A nanobody against ribosomal protein bL21

The site on bL21, a large ribosomal subunit protein from Planctomycetota, poses a problem of mixed chemistry. Its short strands and loops place acids and bases beside hydrophobic side chains, so a binder must cover greasy surface without burying a charge unpaired. Every structure and binding outcome described here is computed, not measured.

The target: MYAIIVDGGRQYRVEPGMELDLDYREIQSGENITLAKVLCVGGEEGLTLGTPTVEGTVVTASVLGPKQGEKIYVQKFRRRKHSKKRTGHRPLYTRVRIESIGAA

The starting nanobody, numbered sequentially rather than by an antibody scheme: EVQLVESGGGLVQPGGSLRLSCTASGMSYSDNVMGWYRQAPGNQRELAATIDSRGRTKYADSVKGRFTISRDKNTVYLQMNSLKPEDTAVYYCHLKVELTPHVNGYYWGQGTQVTVSS

Co-folded model of the target and the binder:
């Protein structure tokens, strides 16, 4: 069984037992979150499509903690000067484990 | 649904060898990273070795020269030689897949115990 969800403007294909990194949020490790924007649910019984979401279905996840992503560089080219500035930073995410897909 | 099944753990004397294996079933993907993490009691889970779908490998410094990771499609192997008591841990199979561009999903096996003791 899997679901397609929307969180932070991104779509994710998720299934129970999977871990993934979502947009950062200030929630303690061990707390649960509800991901309510479910676009479809698939599995052995077939596919349920939302219109636009599958009403009454949510994805429950537990928070594992904050995670820093891979270092990325920001490069600005707003004006043609001889200097290029490249700054590196690591984006912050919230790692979660998908616990269930089901009724709210 | 993806499942990771590990095998090959056990008890071995210092200086001995073990070979771990892990098969990823229930998915089809061509571009992924498989590997092994380990966790000793009271410690955080740490990387031991990874191998991607092109065969590129990465090792923790603590195991370089002693451990060799290899794979055959969806099965990953860890050859552990010259084992030391500090290698005692639960070894977890790990799978990293790309869900969408720049977004990864992760799966863990149940773990297999490796004990190095005289």
């Amino acid at each position: 069984m899997y679901a397609i969800i929307v969180d932070g403007g991104r779509q994710y294909r998720v299934e129970p037992g999977m871990e993934l990194d979502l947009d950062y949020r200030e929630i303690q490790s061990g707390e649960n979150i509800t991901l309510a924007k479910v676009l479809c649910v698939g599995g052995e019984e077939g596919l349920t499509l939302g219109t636009p979401t599958v009403e009454g279905t949510v994805v429950t996840a537990s928070v594992l903690g904050p995670k820093q992503g891979e270092k990325i560089y920001v490069q600005k080219f707003r004006r043609r000067k001889h200097s290029k500035k490249r700054t590196g930073h690591r984006p912050l995410y919230t790692r979660v484990r998908i616990e269930s897909i089901g009724a709210a | 649904e993806v499942q990771l099944v590990e095998s090959g753990g056990g008890l071995v004397q210092p200086g001995g060898s073990l070979r771990l294996s892990c098969t990823a079933s229930g998915m089809s993907y061509s571009d992924n990273v498989m590997g092994w993490y380990r966790q000793a009691p009271g410690n955080q889970r740490e990387l031991a070795a990874t191998i991607d779908s092109r065969g590129r490998t990465k090792y923790a410094d603590s195991v370089k020269g002693r451990f060799t990771i290899s794979r055959d499609k969806n099965t990953v192997y860890l050859q552990m030689n010259s084992l030391k008591p500090e290698d005692t841990a639960v070894y977890y199979c790990h799978l990293k897949v790309e869900l969408t561009p720049h977004v990864n999903g992760y799966y863990w096996g149940q773990g297999t115990q490796v004990t190095v003791s005289s």

The starting interface is built mostly from the binder's CDR3. Its Leu99 rests on target Met18 and Leu20, and its Val103 on target Tyr12. Binder Tyr106 makes a backbone-to-backbone hydrogen bond with target Glu19 and lies against that residue and Arg95, while binder Tyr107 hydrogen-bonds to target Glu15 and covers Met18. In the framework, Val2 and Trp108 hydrogen-bond to target Glu15 and Glu19, respectively, and Glu1 sits near the like charge of target Glu15. All mutations are in the binder, and each mutant is compared with the parent sequence, the best design up to that point.

Mutant 1. G105P, Y106W and Y107K in CDR3 are expected to lower affinity for the target. The mutant cannot be placed reliably, so we have only the old contacts to reason from. Proline restricts the backbone just before the hydrogen bond to target Glu19, and tryptophan needs more room than tyrosine. Lysine could pair with target Glu15 but gives up the ring over Met18. The parent stays.

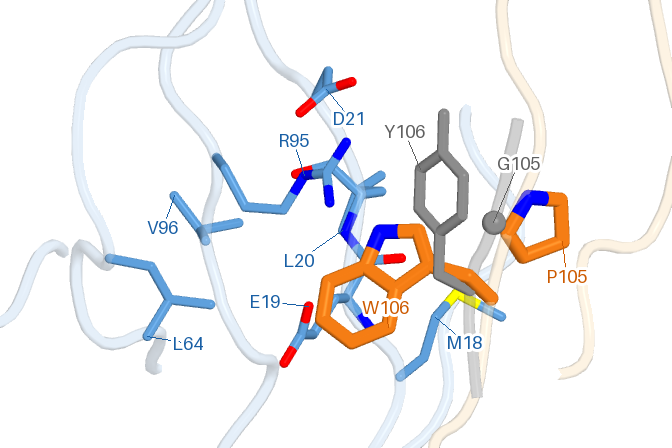
Y106W and G105P laid onto the parent's pose near target Met18, Glu19 and Arg95, with old side chains gray, new ones orange and target residues blue. Here and below, any dashes link polar atoms that lie close in one sampled model; the text follows the consensus of the predictions, so the two can differ.

Mutant 2. Introducing S28I and Y29E into CDR1 and H102D into CDR3 increases predicted affinity. Binder His102 had no lasting contact, whereas Asp102 forms a salt bridge with target Arg10. Binder Thr100 also takes over from Val103 against target Tyr12. The new charge pair is a plausible cause, though the CDR1 mutations, which make no persistent contact here, may contribute. All three are carried forward.

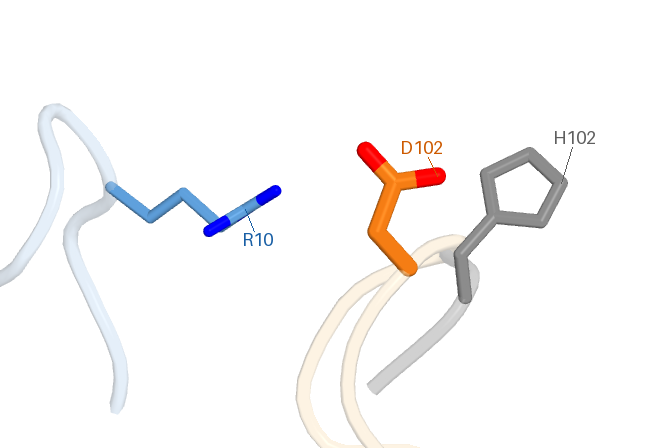
H102D beside target Arg10.

Mutant 3. The thing to know about G105L and Y106N is that they greatly weaken the predicted interaction. No dependable binding mode emerges. Binder Gly105 only grazes target Met18 and Glu19, but leucine may crowd that spot, and asparagine lacks the broad face that Tyr106 lays against target Glu19 and Arg95. Neither is kept.

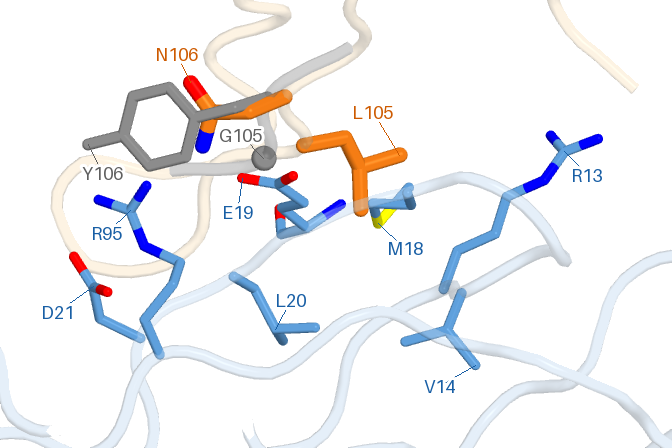
Y106N and G105L laid onto the parent's pose near target Met18, Glu19 and Arg95.

Mutant 4. With V103Y, Y106H and Y107F, the nanobody is a far weaker predicted binder than the parent. Its position on the target becomes uncertain. All three side chains are aromatic, but histidine is smaller and more polar than tyrosine, phenylalanine lacks a hydroxyl for target Glu15, and tyrosine is much bulkier than the valine beside target Arg10. Aromatic character alone appears insufficient, and the parent stands.

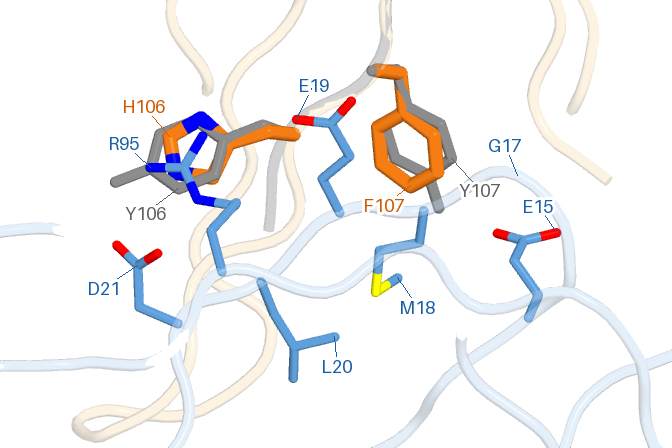
Y106H and Y107F laid onto the parent's pose near target Glu15, Met18, Glu19 and Arg95.

Mutant 5. Y106H and Y107M are expected to lower affinity sharply. Again the complex is not modelled with confidence. Methionine could supply hydrophobic contact with target Met18, but its side chain cannot donate a hydrogen bond to Glu15. Since binder Val103 is untouched, altering the two tyrosines is enough to lose the pose. Both mutations are dropped.

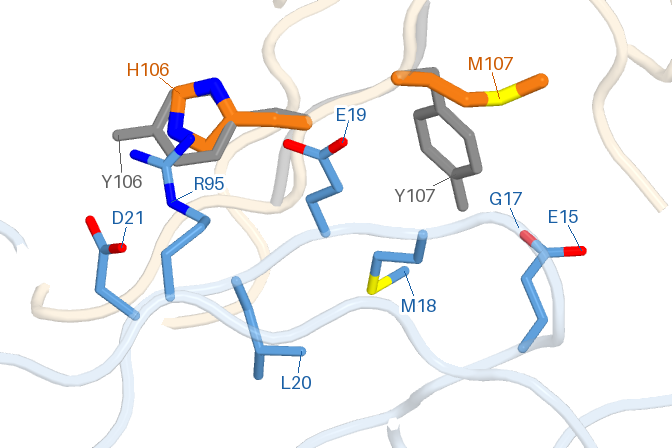
Y106H and Y107M laid onto the parent's pose near target Glu15, Met18, Glu19 and Arg95.

Mutant 6. Introducing L99N, T100V and G105Y into CDR3 greatly decreases predicted affinity. The mutant finds no reliable placement. Binder Leu99 sits against target Tyr12, Met18 and Leu20, a hydrophobic patch where an amide would probably be a poor fit, and tyrosine adds considerable bulk at 105. The effect of T100V, beside target Tyr12, cannot be separated from these. The parent is retained.

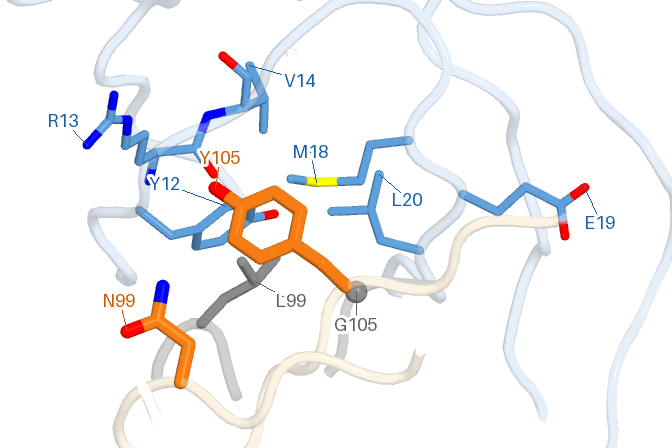
G105Y and L99N laid onto the parent's pose near target Tyr12, Met18 and Leu20.

Mutant 7. S30D in CDR1 and T100V in CDR3 strengthen the predicted interaction. Binder Thr100 lay against target Tyr12, and Val100 meets both Tyr12 and Arg10. Swapping a hydroxyl for a methyl preserves shape and should suit an aromatic ring and the aliphatic stem of an arginine. Binder Val103 regains target Tyr12, and backbone hydrogen bonds appear from binder Met27 to target Arg13 and from binder Pro101 to target Arg10. Position 30 stays clear of the target. Both mutations join the parent, which suggests that mutant 6 suffered from its other changes.

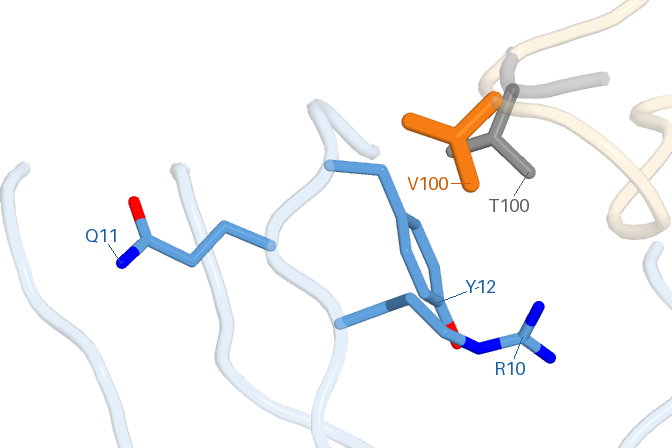
T100V beside target Arg10, Gln11 and Tyr12.

Mutant 8. The nanobody with L99I and Y106D is predicted to bind far more weakly than the parent. No trustworthy complex results. Isoleucine moves the branch point of a side chain fitted against target Tyr12 and Met18. Aspartate removes a ring and puts an acid next to target Glu19, which the nearby Arg95 may not offset. Neither is carried forward.

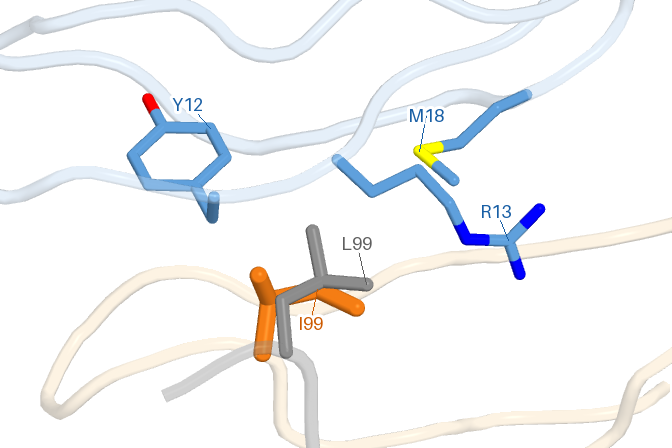
L99I laid onto the parent's pose near target Tyr12, Arg13 and Met18.

Mutant 9. V103W and Y106R are expected to lower affinity substantially. The binding mode is left undefined. Tryptophan may be too large for the place of binder Val103 against target Tyr12. Arginine might pair with target Glu19, but it would also approach target Arg95. With both acid and base faring poorly at 106, though never alone, a neutral ring may best suit this mixed surface. The parent stays.

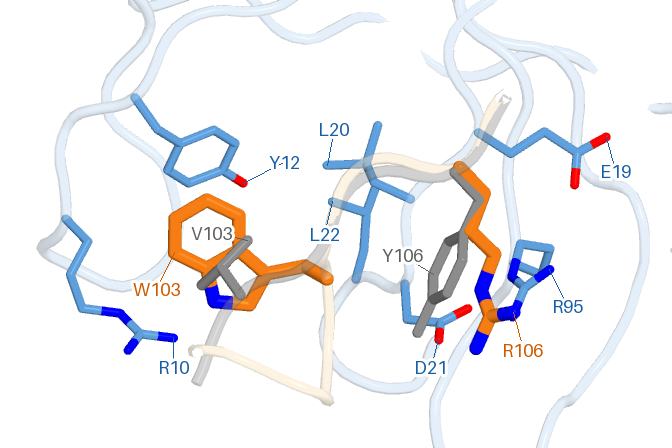
V103W and Y106R laid onto the parent's pose near target Arg10, Tyr12, Glu19 and Arg95.

Mutant 10. Introducing L99D, N104D and G105S markedly decreases predicted affinity. The nanobody no longer settles on the target. Asp99 would bring a charge against target Tyr12 and Met18, and Asp104 another near target Glu19 and Asp21, which binder Asn104 only brushes. Serine may also limit the backbone freedom of Gly105. All three are discarded.

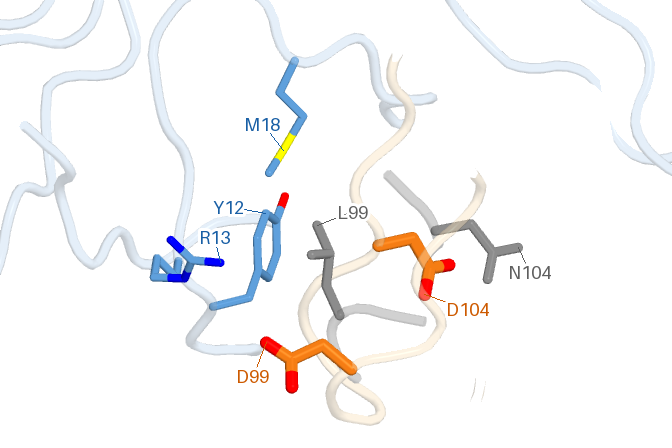
L99D and N104D laid onto the parent's pose near target Tyr12, Arg13 and Met18.

Mutant 11. The thing to know about N104D and Y107F is that they severely weaken the predicted interaction. Small as the changes are, the pose becomes unreliable. Phenylalanine keeps the ring that covers target Met18 but has no hydroxyl for Glu15, and aspartate may be repelled by target Glu19 and Asp21. Either could be responsible, and neither is kept.

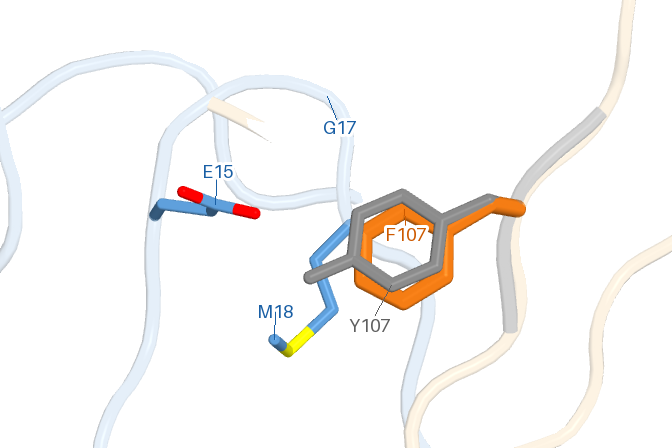
Y107F laid onto the parent's pose near target Glu15, Gly17 and Met18.

Mutant 12. With V33T and M34L in CDR1, the nanobody is a stronger predicted binder than the parent. Neither position contacts the target consistently before or after, although binder Tyr107 now also reaches target Gly17. The mutations may adjust how the loops are supported, but the contacts do not really explain the gain. Both are carried forward.

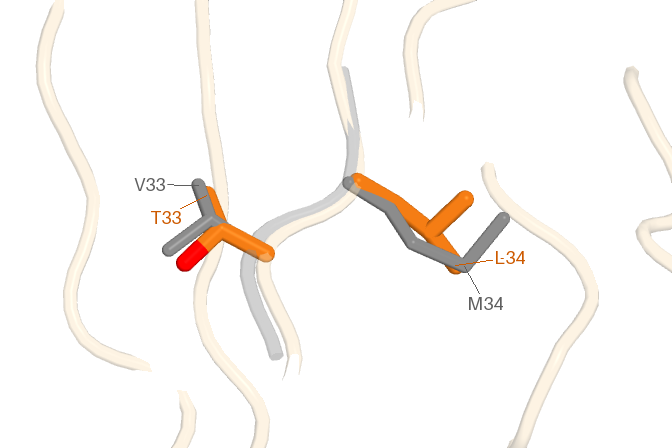
V33T and M34L, with no target residue close enough to be shown.

Mutant 13. D30S and D102H, both returns to starting residues, are expected to lower affinity. Position 30 remains out of contact, and position 102 only skims target Arg10 as either aspartate or histidine. Binder Tyr106 gains target Leu20, while binder Glu1 loses target Pro16. No salt bridge is seen to break, so a weaker general attraction to the target's arginines is only a possible explanation. Both aspartates stay.

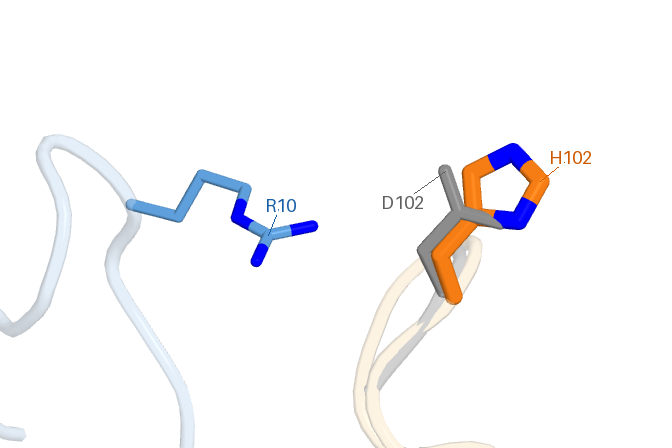
D102H beside target Arg10.

Mutant 14. Introducing the reversions I28S and V100T greatly decreases predicted affinity. Where binder Val100 lay against target Arg10 and Tyr12, threonine makes only a glancing contact with Gln11. Binder Leu99 trades target Tyr12 for Leu20, and binder Met27 and Glu1 lose their packing against target Arg13 and Pro16. Together with mutant 7, this argues for a nonpolar side chain at 100, although Ile28 could matter without touching the target. The parent is unchanged.

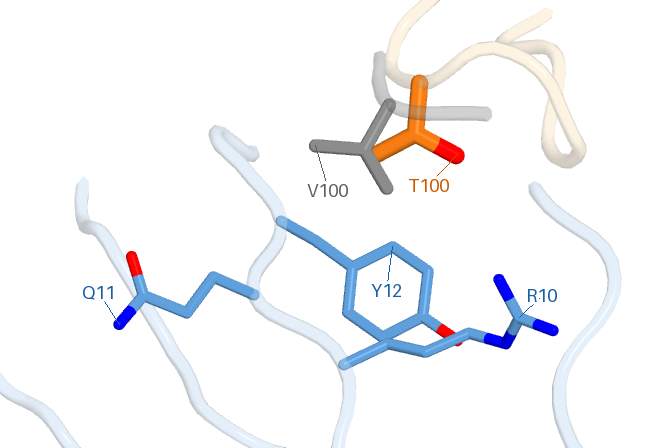
V100T beside target Arg10, Gln11 and Tyr12.

Mutant 15. V103M and Y107I strongly weaken the predicted interaction. The mutant has no well-defined position. Methionine is longer and more flexible than the valine against target Arg10 and Tyr12, and isoleucine offers neither ring nor hydroxyl to target Glu15, Gly17 and Met18. Hydrophobicity alone seems not to be enough, and both are dropped.

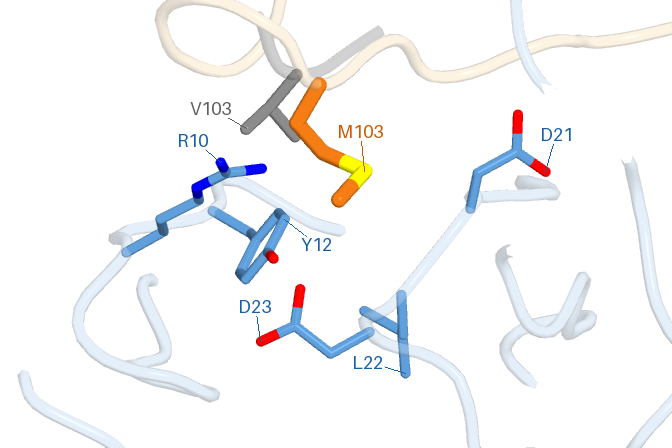
V103M near target Arg10, Tyr12 and Asp21.

Mutant 16. The nanobody with T57I in CDR2 and E98R in CDR3 is predicted to bind more strongly than the parent. Neither position has a lasting target contact in either form, but binder Asp102 now lies closely against target Arg10. The charge reversal at 98 might influence the shape of CDR3, though the contacts leave the cause open. Both enter the parent sequence.

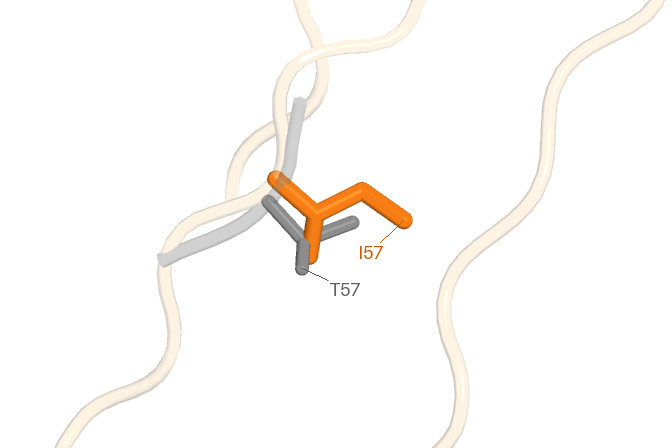
T57I, with no target residue close enough to be shown.

Mutant 17. M27I in CDR1, with D102Y and Y107L in CDR3, is expected to lower affinity greatly. Here the new contacts can be read. Binder Ile27 scarcely reaches target Arg13, losing the packing and backbone hydrogen bond of Met27. Tyr102 gives up the salt bridge and close contact with target Arg10. Leu107 still covers target Gly17 and Met18 but loses Glu15 entirely. Binder Val103 also leaves target Arg10, and a backbone hydrogen bond from binder Pro101 to that arginine evidently does not compensate. The parent stays.

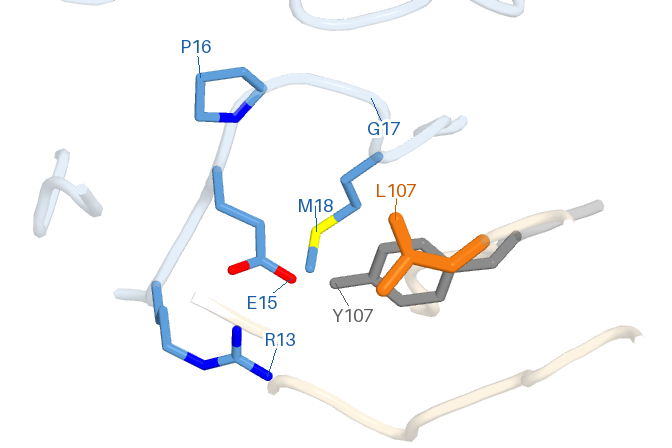
Y107L beside target Glu15, Gly17 and Met18.

Mutant 18. Introducing V103E and Y106R sharply decreases predicted affinity. On paper, glutamate could pair with target Arg10 and arginine with target Glu19, yet no credible complex is found. Both replace neutral side chains that pack closely, against target Arg10 and Tyr12 and against Glu19 and Arg95, so the charges probably cost more than they return. Neither is kept.

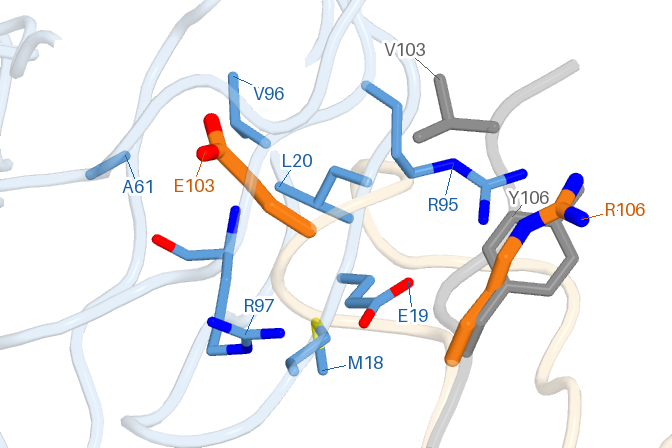
Y106R and V103E laid onto the parent's pose near target Met18, Glu19 and Arg95.

The best design is mutant 16, which carries S28I, Y29E, S30D, V33T, M34L, T57I, E98R, T100V and H102D. It is predicted to bind far better than the starting nanobody, with a confidently modelled interface in which binder Glu29 also forms a salt bridge with target Arg13.

Its sequence: EVQLVESGGGLVQPGGSLRLSCTASGMIEDDNTLGWYRQAPGNQRELAATIDSRGRIKYADSVKGRFTISRDKNTVYLQMNSLKPEDTAVYYCHLKVRLVPDVNGYYWGQGTQVTVSS

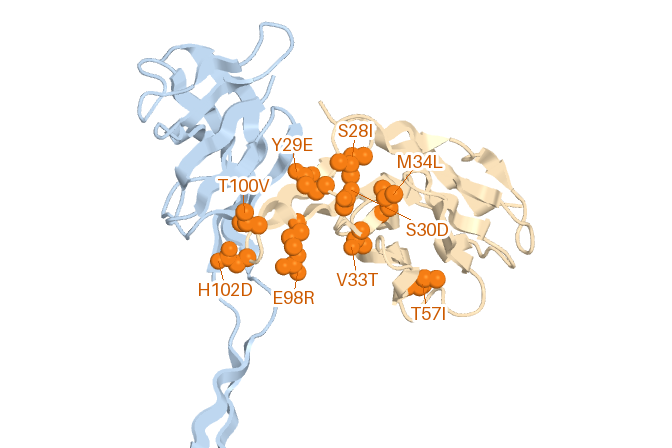
The final complex, with the target pale blue, the binder pale orange and side chains that differ from the start as orange spheres.

The predictions favor a binder that keeps tyrosine at 106, against target Glu19 and Arg95, and at 107, where it both hydrogen-bonds to target Glu15 and covers Met18. They favor compact hydrophobic side chains, binder Leu99, Val100 and Val103, around target Tyr12, and acids at binder positions 102 and 29 facing target Arg10 and Arg13. Binder Met27 adds packing and a backbone hydrogen bond at target Arg13, while framework Val2 and Trp108 hydrogen-bond to target Glu15 and Glu19.

The predictions disfavor polar residues at binder positions 99 and 100, extra bulk or charge at 103, an acid at 104, and replacement of Gly105 or either tyrosine. Because mutations always came in groups, these preferences are inferences from recurring patterns. The broad lesson is that the models reward preserving the binder's 103–107 stretch while refining the residues that face the target's arginines and Tyr12.